Student: What is the target?

Tutor: A universal stress protein from Hymenobacteraceae, or possibly one domain of it. The site spans two helices, a strand and nearby loops.

Student: The target sequence is: MLVAVDADAFTLNAATRALTPLLGAWSAAYSVVHVTARDDSPGLQGQLALNHLRASGLLPATVPLELYEAPSVEPAAGVLATLDDTRADLLVLIARPRSFLGQLFHRSVTAHILRGCWVPVLLLPAEA

The starting binder, a nanobody, is: QVQLQESGGGLVQAGSSLRLACAATGSDYSIYIMGWYRQAPGKQRGMVAIIDSRGDTDYADSVKGRFTISRDNAKNTVYLQMNSLKPEDTATYYCHAAAFGRRGRIVYAYEYWGQGTQVTVSS

The two are predicted to dock like this:
């Protein structure tokens, strides 16, 4: 499965926490795509995104995660390209409350991903 | 593949200092993050401090002002200066590194972990 995140911390709600056993049993391979603003090299923000995802409890603490970086200028295209490259069979999007900080989860970006996606999409609500 | 060699752990009394070191070897990937994580018995492994190749850092709140991370990019070596140690700092400390590669516009990152070094702080 592929999980799309930004660098901001998030907290799962009770309904999302109830799904974590199913997500932990889903696949042997877990990939993470982080949509980052401009830089030809990854930096601190990608690692913070991974650390926040692990702290959220969405996935088992022991599973290996592969991190992918996608440029924020075309966030939907970056997520879909990563989905193709990883051959993931499920896309997970973390939907935050309406916020000016959640560029990946803006309605237009989410709609673009959903139009172009060829695998099931799980849209998980999260708190800021 | 990257291999991480940790050193500098041990048993010390509260208020003492320790310096951890970790050298990364054996990779043709670019290492962009190095850091230290710790795990006490019965707890999840958590971030202590991370540093990128530009020198930007982040720390866990519980160690801010007491611990300092530093890095020698030429040697791919990271250091953790631990001052004013408390019994709550007792844990296995793991070195972490992340390297990246490119395929077209996609950047791939890989994580590597050391075997861990024990730090025990007695009261």
């Amino acid at each position: 499965m592929l999980v799309a995140v930004d660098a901001d911390a998030f907290t799962l709600n009770a309904a999302t926490r109830a799904l974590t056993p199913l997500l932990g049993a889903w696949s042997a391979a877990y990939s993470v795509v982080h949509v980052t603003a401009r830089d030809d090299s990854p930096g601190l923000q990608g690692q913070l995104a991974l650390n926040h995802l692990r702290a959220s409890g969405l996935l088992p603490a022991t599973v290996p995660l592969e991190l992918y970086e996608a440029p924020s200028v075309e966030p939907a295209a970056g997520v879909l390209a990563t989905l193709d490259d990883t051959r993931a069979d499920l896309l997970v999007l973390i939907a935050r409350p309406r916020s000016f900080l959640g560029q990946l989860f803006h309605r237009s970006v989410t709609a673009h991903i959903l139009r172009g996606c060829w695998v099931p999409v799980l849209l998980l609500p999260a708190e800021a | 593949q990257v291999q991480l060699q940790e050193s500098g752990g041990g048993l010390v009394q509260a208020g003492s200092s320790l310096r951890l070191a970790c050298a990364a070897t054996g990779s043709d990937y670019s290492i962009y993050i190095m850091g230290w994580y710790r795990q006490a018995p019965g707890k999840q492994r958590g971030m202590v401090a991370i540093i990128d190749s530009r020198g930007d850092t982040d720390y866990a709140d519980s160690v801010k002002g007491r611990f300092t991370i530093s890095r020698d990019n030429a040697k791919n070596t990271v250091y953790l200066q631990m001052n004013s140690l408390k019994p709550e700092d007792t844990a296995t400390y793991y070195c972490h590194a992340a390297a990246f590669g490119r395929r077209g516009r996609i950047v791939y990152a890989y994580e590597y972990w050391g075997q861990g070094t024990q730090v025990t702080v007695s009261s």

How should I read the variants?

Tutor: All structures and outcomes here are computed predictions, not assay measurements. Numbering runs sequentially along each chain, without an antibody scheme. Mutations are always in the binder, and each variant is compared with its parent, the leading design at that point.

Student: Take His96Lys with Glu111Tyr in CDR3. His96 rests against target Gln47, while Glu111 hydrogen-bonds to it and forms a salt bridge with target Arg54.

Tutor: The variant ranks far worse, with no reliable placement on the target. Tyrosine cannot keep the salt bridge, and lysine adds positive charge nearby, so either could be responsible.

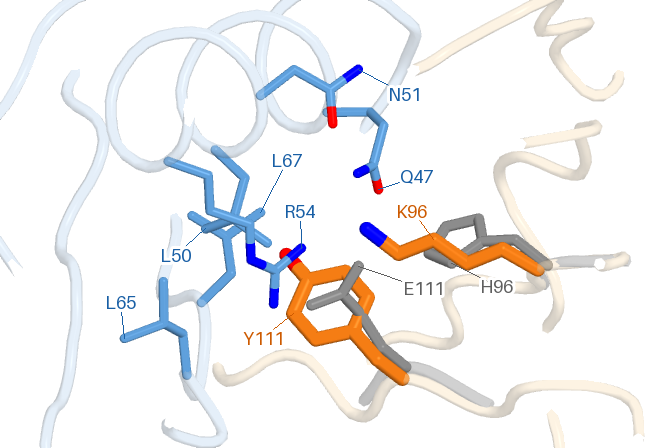
Glu111Tyr and His96Lys on the parent's pose near target Gln47 and Arg54, with old side chains gray, new ones orange and target residues blue. The close-ups each come from a single predicted structure, whose polar contacts are dashed; the text follows the consensus of the predictions, so the two can differ.

Student: What about Asp52Asn, Thr57Gly and Phe100Val? Asp52 and Thr57 graze target Leu44, and Phe100 lies against target Ser41 and Pro42.

Tutor: The ranking is essentially unchanged, so the parent stays. Asn52 and Val100 hold no lasting contact, and Gly57 remains marginal. New packing elsewhere, including binder Met47 against target Leu48, may compensate.

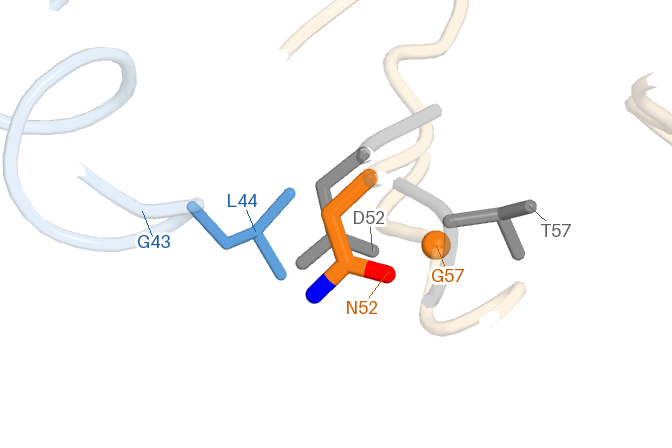
Asp52Asn and Thr57Gly beside target Gly43 and Leu44.

Student: And Tyr32Arg with His96Asn? Tyr32, in CDR1, covers target Pro42 and Gly43, and His96 meets target Gln47.

Tutor: This comes out behind in the prediction. The binding position is uncertain, so contacts cannot explain why, though both variants that replace His96 fall back.

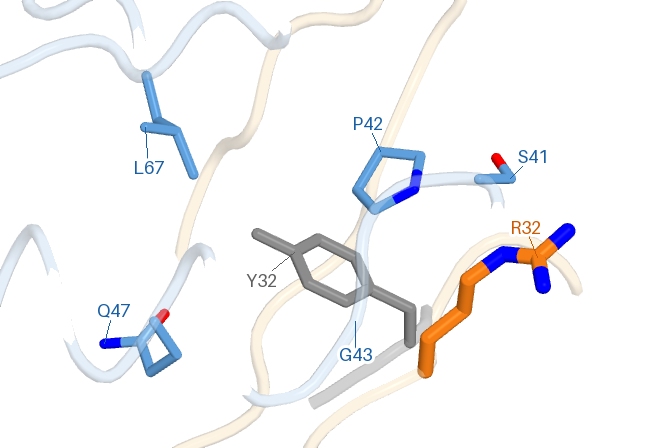
Tyr32Arg near target Pro42 and Gly43.

Student: Consider Ile33Asn, Thr57Ile and Phe100Tyr. Ile33 sits against target Leu44 and Gln47, Thr57 skims that leucine, and Phe100 meets target Ser41 and Pro42.

Tutor: It ranks far worse and finds no dependable pose. Putting polar asparagine against a leucine may cost hydrophobic packing, but the mutations cannot be separated.

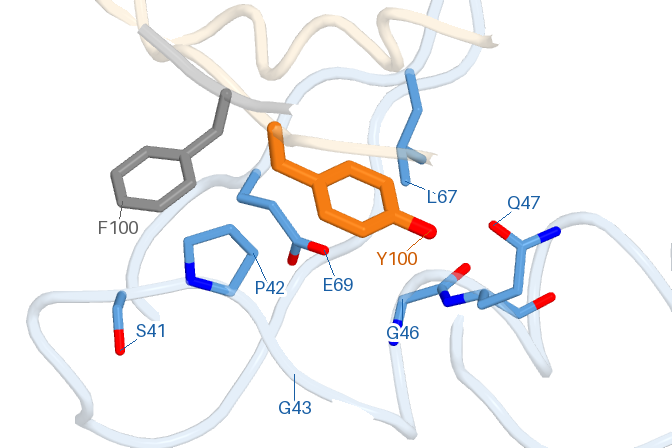
Phe100Tyr on the parent's pose near target Ser41 and Pro42.

Student: How about Arg105Tyr and Tyr108Lys? Arg105 only brushes target Glu69 and Pro71, and Tyr108 leans on target Tyr68.

Tutor: The modelled interaction gets much stronger, and this becomes the parent. Tyr105 lies across target Pro71, Ala77 and Gly78, hydrogen-bonding to the Ala77 backbone. Lys108 keeps the Tyr68 contact and adds a salt bridge to target Glu66. Binder Ile106 also gains target Ala70, Ala81 and Thr82. A ring over small residues and a well-placed charge could both contribute.

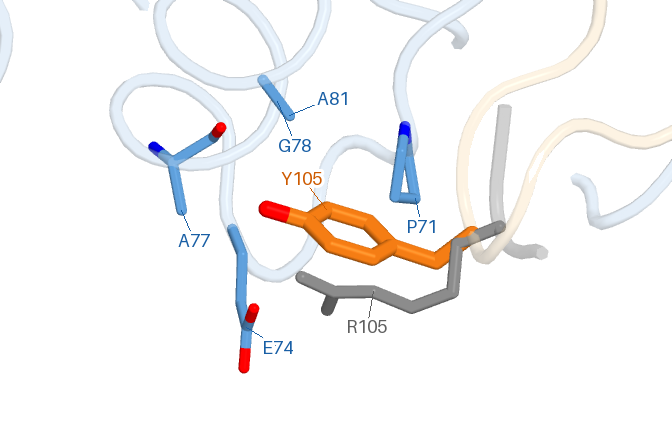
Arg105Tyr beside target Pro71, Ala77 and Gly78.

Student: What of Tyr32Phe and Arg103Gly? Tyr32 touches target Pro42 and Gly43, and Arg103 pairs with target Asp85.

Tutor: The prediction is about level, and neither is kept. Both new residues lack steady contacts, so the old ones seem dispensable, perhaps because water competes for an exposed salt bridge.

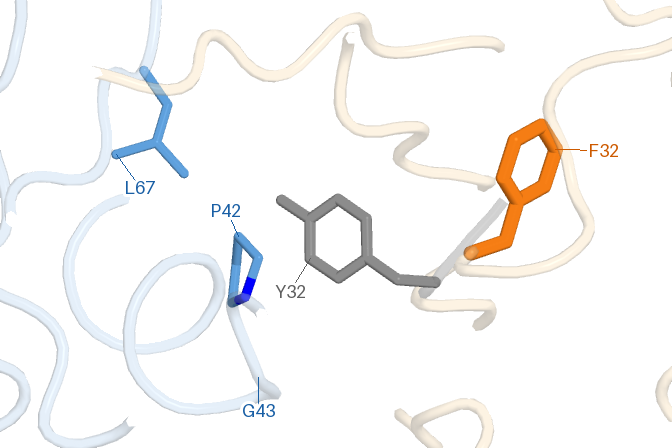
Tyr32Phe near target Pro42 and Gly43.

Student: Then Asp58Trp with Lys108Ser? Asp58 touches target Leu48, while Lys108 engages target Glu66 and Tyr68.

Tutor: That is predicted to bind more weakly. Trp58 still meets Leu48 and Ser108 still meets Tyr68, but the Glu66 salt bridge disappears. That is a plausible cause, although contacts elsewhere also go.

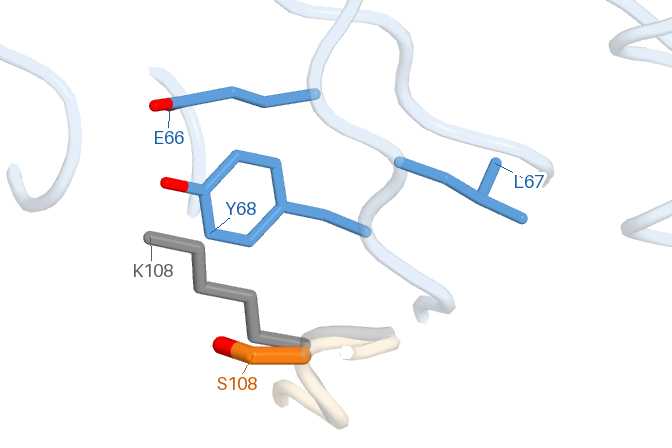
Lys108Ser beside target Glu66 and Tyr68.

Student: Suppose we take Arg54Asn and Phe100Leu. The binder's Arg54, in CDR2, pairs with target Asp39, and Phe100 rests on target Pro42.

Tutor: The variant ranks worse. Leu100 retains the proline contact, whereas Asn54 merely grazes target Ser41. Losing this parent's Asp39 charge pair may account for it.

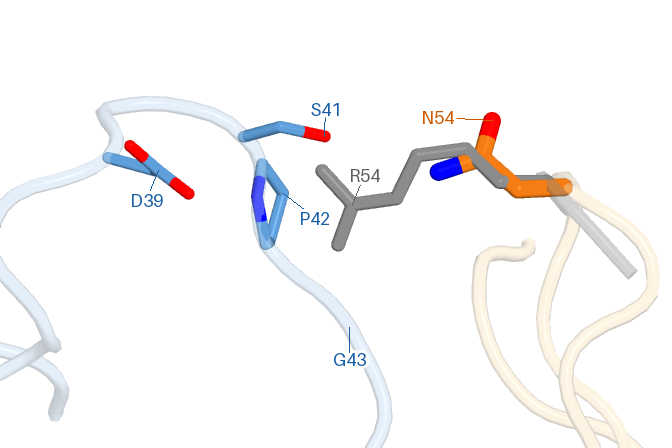
Arg54Asn near target Asp39 and Ser41.

Student: What happens with Lys108Val and Glu111Asp? Lys108 contacts target Glu66 and Tyr68, and Glu111 reaches target Gln47 and Arg54.

Tutor: It falls far behind in the prediction, without a trustworthy pose. Valine removes a charge, and aspartate may be too short to reach glutamate's partners.

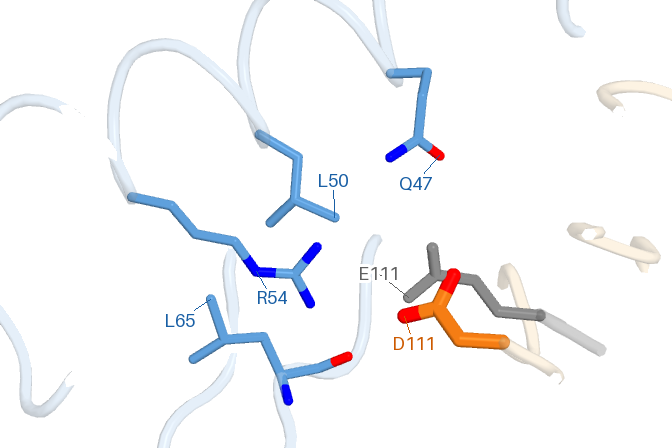
Glu111Asp near target Gln47 and Arg54.

Student: Next come Tyr32Glu, Phe100Tyr and Val107Tyr. Tyr32 and Phe100 both touch target Pro42, and Val107 makes a backbone hydrogen bond with target Glu69.

Tutor: Together they are predicted to stabilize the complex, giving a new parent. Tyr107 keeps the backbone bond and reaches Pro42, Tyr100 spans Pro42 and Glu69, and Glu32 hardly makes contact. Rings against proline may outweigh the loss of binder Arg54's salt bridge and binder Glu111's hydrogen bond. Phe100Tyr also appeared in a poorly ranked variant, so its companions evidently matter.

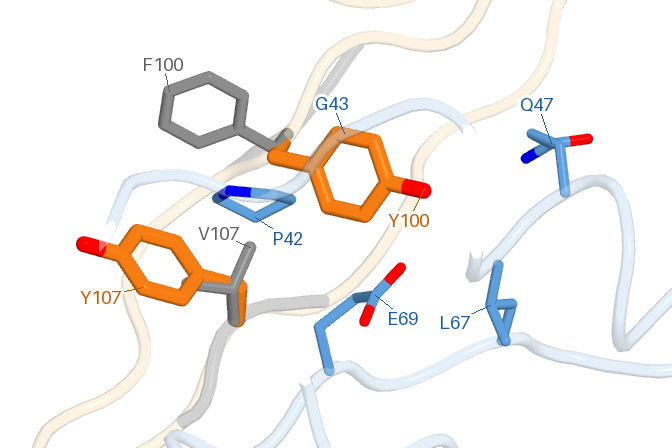
Val107Tyr and Phe100Tyr around target Pro42 and Glu69.

Student: And Ile33Arg with Ala109Asp? Ile33 contacts target Gly43, Leu44 and Gln47. Ala109 nestles against target Leu67, and their backbones hydrogen-bond.

Tutor: Predicted binding is much weaker. Arg33 adds a hydrogen bond to the Gly43 backbone and Asp109 holds on to Leu67, but its negative charge sits near target Glu69. Repulsion may contribute, and binder Tyr100 and Tyr107 both lose packing.

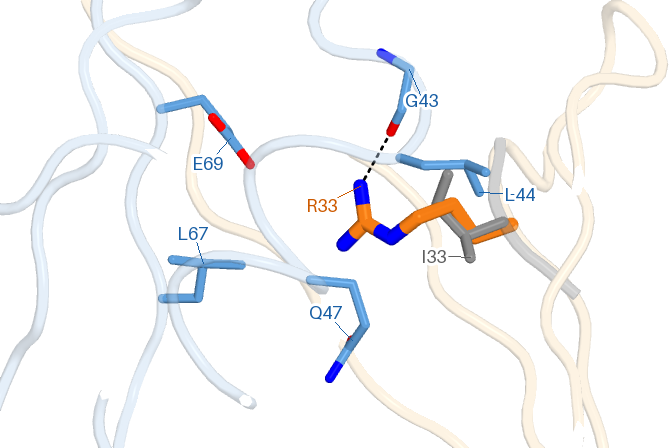
Ile33Arg near target Gly43, Leu44 and Gln47.

Student: What about Ile33Phe and Tyr105Pro? Ile33 lies along target Gly43, Leu44 and Gln47, and Tyr105 covers target Pro71, Ala77 and Gly78.

Tutor: This ranks worse. Phe33 keeps those contacts and adds target Pro42, but Pro105 scarcely reaches the surface. Proline offers less coverage and constrains the loop, which may explain the drop.

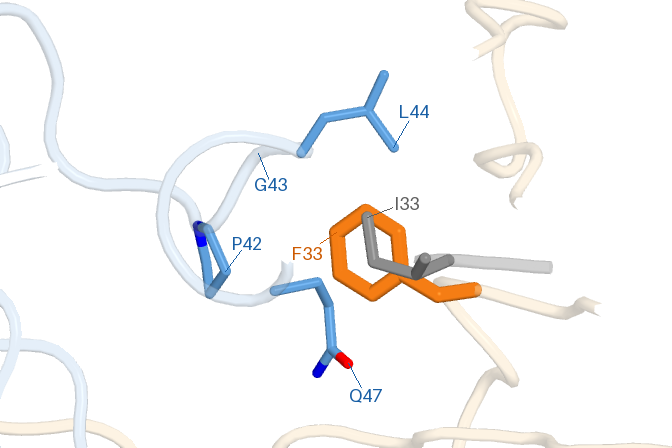
Ile33Phe among target Pro42, Gly43, Leu44 and Gln47.

Student: Consider Tyr100Glu, Tyr105Trp and Ile106Ala. Tyr100 spans target Pro42 and Glu69, Tyr105 covers the patch around target Ala77, and Ile106 sits among target Tyr68, Ala70, Ala81 and Thr82.

Tutor: The modelled interaction gets weaker. Glu100 keeps only Pro42, Trp105 shifts to Ala81, and Ala106 makes just glancing contact. Alanine probably leaves isoleucine's space unfilled, though all three changes reduce packing.

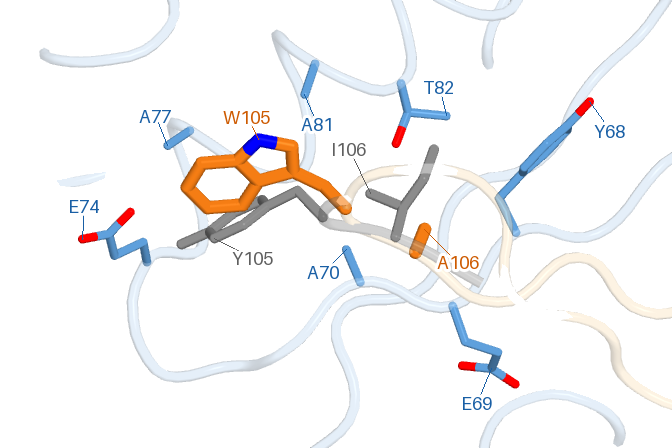
Tyr105Trp and Ile106Ala near target Tyr68, Ala70, Ala81 and Thr82.

Student: How do Tyr100Gly and Tyr105Arg fare? Those rings lie against target Pro42 and Glu69, and target Pro71, Ala77 and Gly78, respectively.

Tutor: They rank about the same, and the parent stays. Gly100 has little contact, but Arg105 meets target Ala81 and forms salt bridges with target Asp84 and Asp85, while binder Arg102 pairs with target Asp39. Charge pairing apparently offsets the lost packing, so neither tyrosine is indispensable.

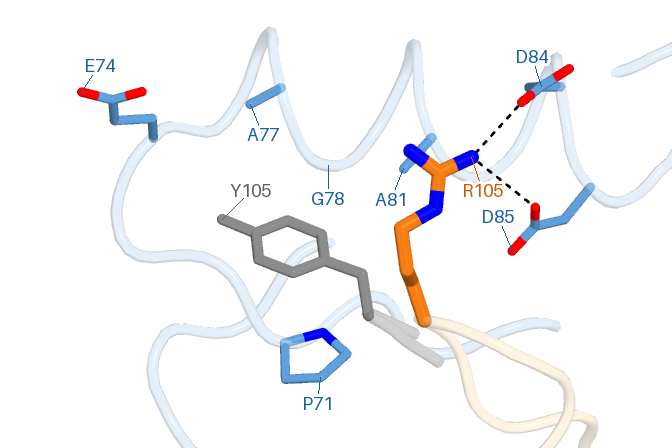
Tyr105Arg near target Ala81, Asp84 and Asp85.

Student: And Asp58Ser with Lys108Val? Asp58 touches target Leu48, and Lys108 lies along target Tyr68 while pairing with target Glu66.

Tutor: The pair is predicted to destabilize the complex. The Leu48 and Tyr68 contacts survive, but the salt bridge goes. Every variant replacing Lys108 ranks worse, which suggests its charge matters.

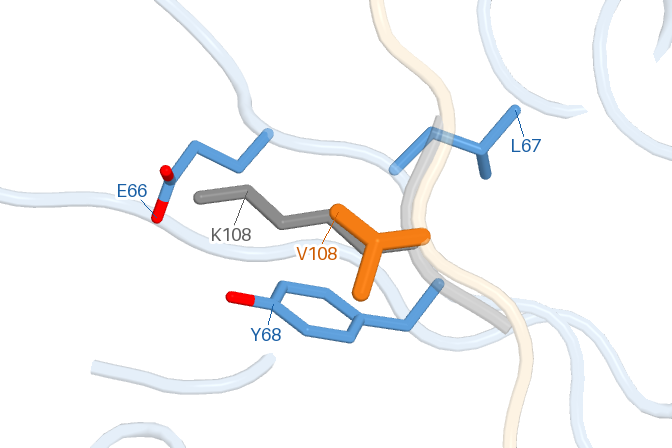
Lys108Val beside target Glu66 and Tyr68.

Student: What about Asp52Ile and Ala109Val? Asp52 now contacts target Leu44, and Ala109 sits against target Leu67 with their backbones bonded.

Tutor: It ranks far worse. Both positions keep their contacts, while binder Ile106 loses target Tyr68, which hardly explains so large a drop. Position 109 may have little room, since both larger replacements occur in variants that fall far behind.

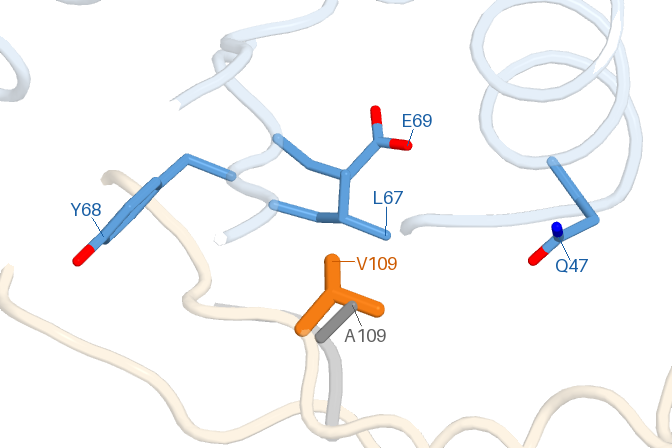
Ala109Val beside target Leu67 and Tyr68.

Student: Take Arg54Asn with Asp58Trp. Binder Arg54 now sits near the like-charged target Arg38, and Asp58 touches target Leu48.

Tutor: The prediction shows no real change, so neither is kept. Asn54 has no stable partner, and Trp58 meets Leu48. This parent has no Asp39 salt bridge to lose, which may explain the tolerance. The result also points toward Lys108Ser as the liability when it accompanied Asp58Trp.

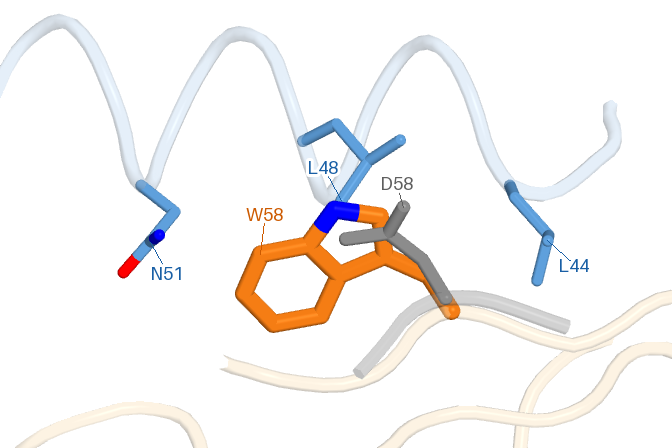
Asp58Trp near target Leu44, Leu48 and Asn51.

Student: And Ile33Phe, Thr57Asp and Arg103Leu? Ile33 contacts target Gly43, Leu44 and Gln47, Thr57 skims that leucine, and Arg103 pairs with target Asp85.

Tutor: The variant comes out behind in the prediction. Phe33 keeps its neighbors and Asp57 stays peripheral, but Leu103 loses the salt bridge, and binder Ile106 loses target Ala81. Removing Arg103 was tolerated earlier, so phenylalanine's fit is suspect, though the contacts don't settle it.

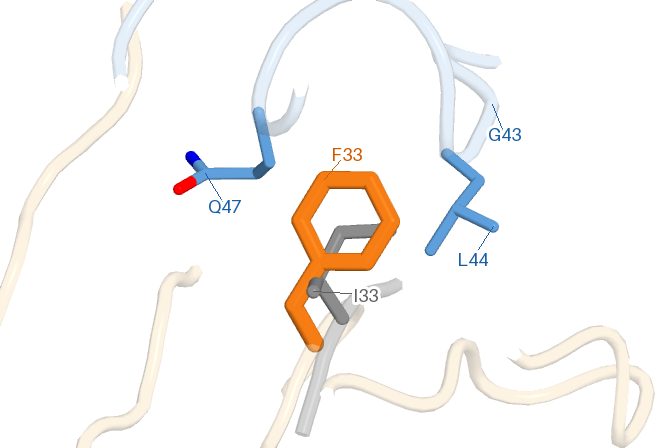
Ile33Phe beside target Gly43, Leu44 and Gln47.

Student: Which design leads overall?

Tutor: The one carrying Tyr32Glu, Phe100Tyr, Arg105Tyr, Val107Tyr and Tyr108Lys. It ranks far better than the start, with a moderately confident predicted interface. Its sequence is: QVQLQESGGGLVQAGSSLRLACAATGSDYSIEIMGWYRQAPGKQRGMVAIIDSRGDTDYADSVKGRFTISRDNAKNTVYLQMNSLKPEDTATYYCHAAAYGRRGYIYKAYEYWGQGTQVTVSS

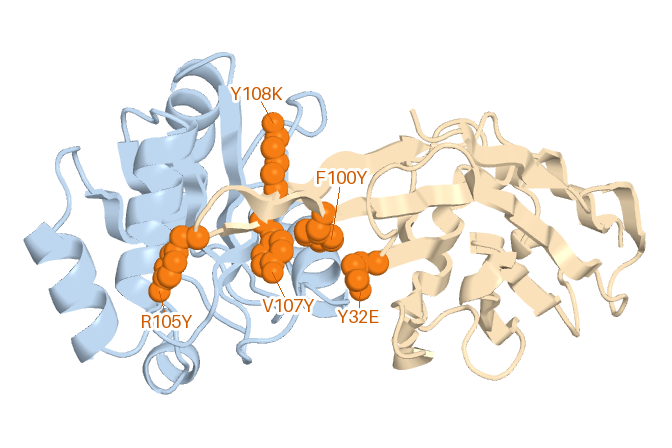
The final complex, with the target pale blue, the binder pale orange and side chains that differ from the start as orange spheres.

Student: So what does this target want from a binder?

Tutor: The predictions favor a CDR3 running along the target's strand, with backbone hydrogen bonds from binder positions 107 and 109 to target Glu69 and Leu67. They favor lysine at 108 for target Glu66, small alanine at 109, and isoleucine at 106 between the strand and helix. Tyrosines at 100 and 107 suit target Pro42, and one at 105 suits the patch around target Ala77, although charge pairs can stand in for some of that packing.

On the other helix, they favor binder Ile33 against target Leu44, supported by the unmutated Ile50 and by Tyr37, which hydrogen-bonds to target Asn51. Binder positions 32, 58 and 103 look more flexible.

The predictions argue against removing the charge at 108, enlarging 109 or making it acidic, shrinking 106, and replacing binder Ile33, His96 or Glu111. Since the mutations all came in groups, each of these preferences remains an inference.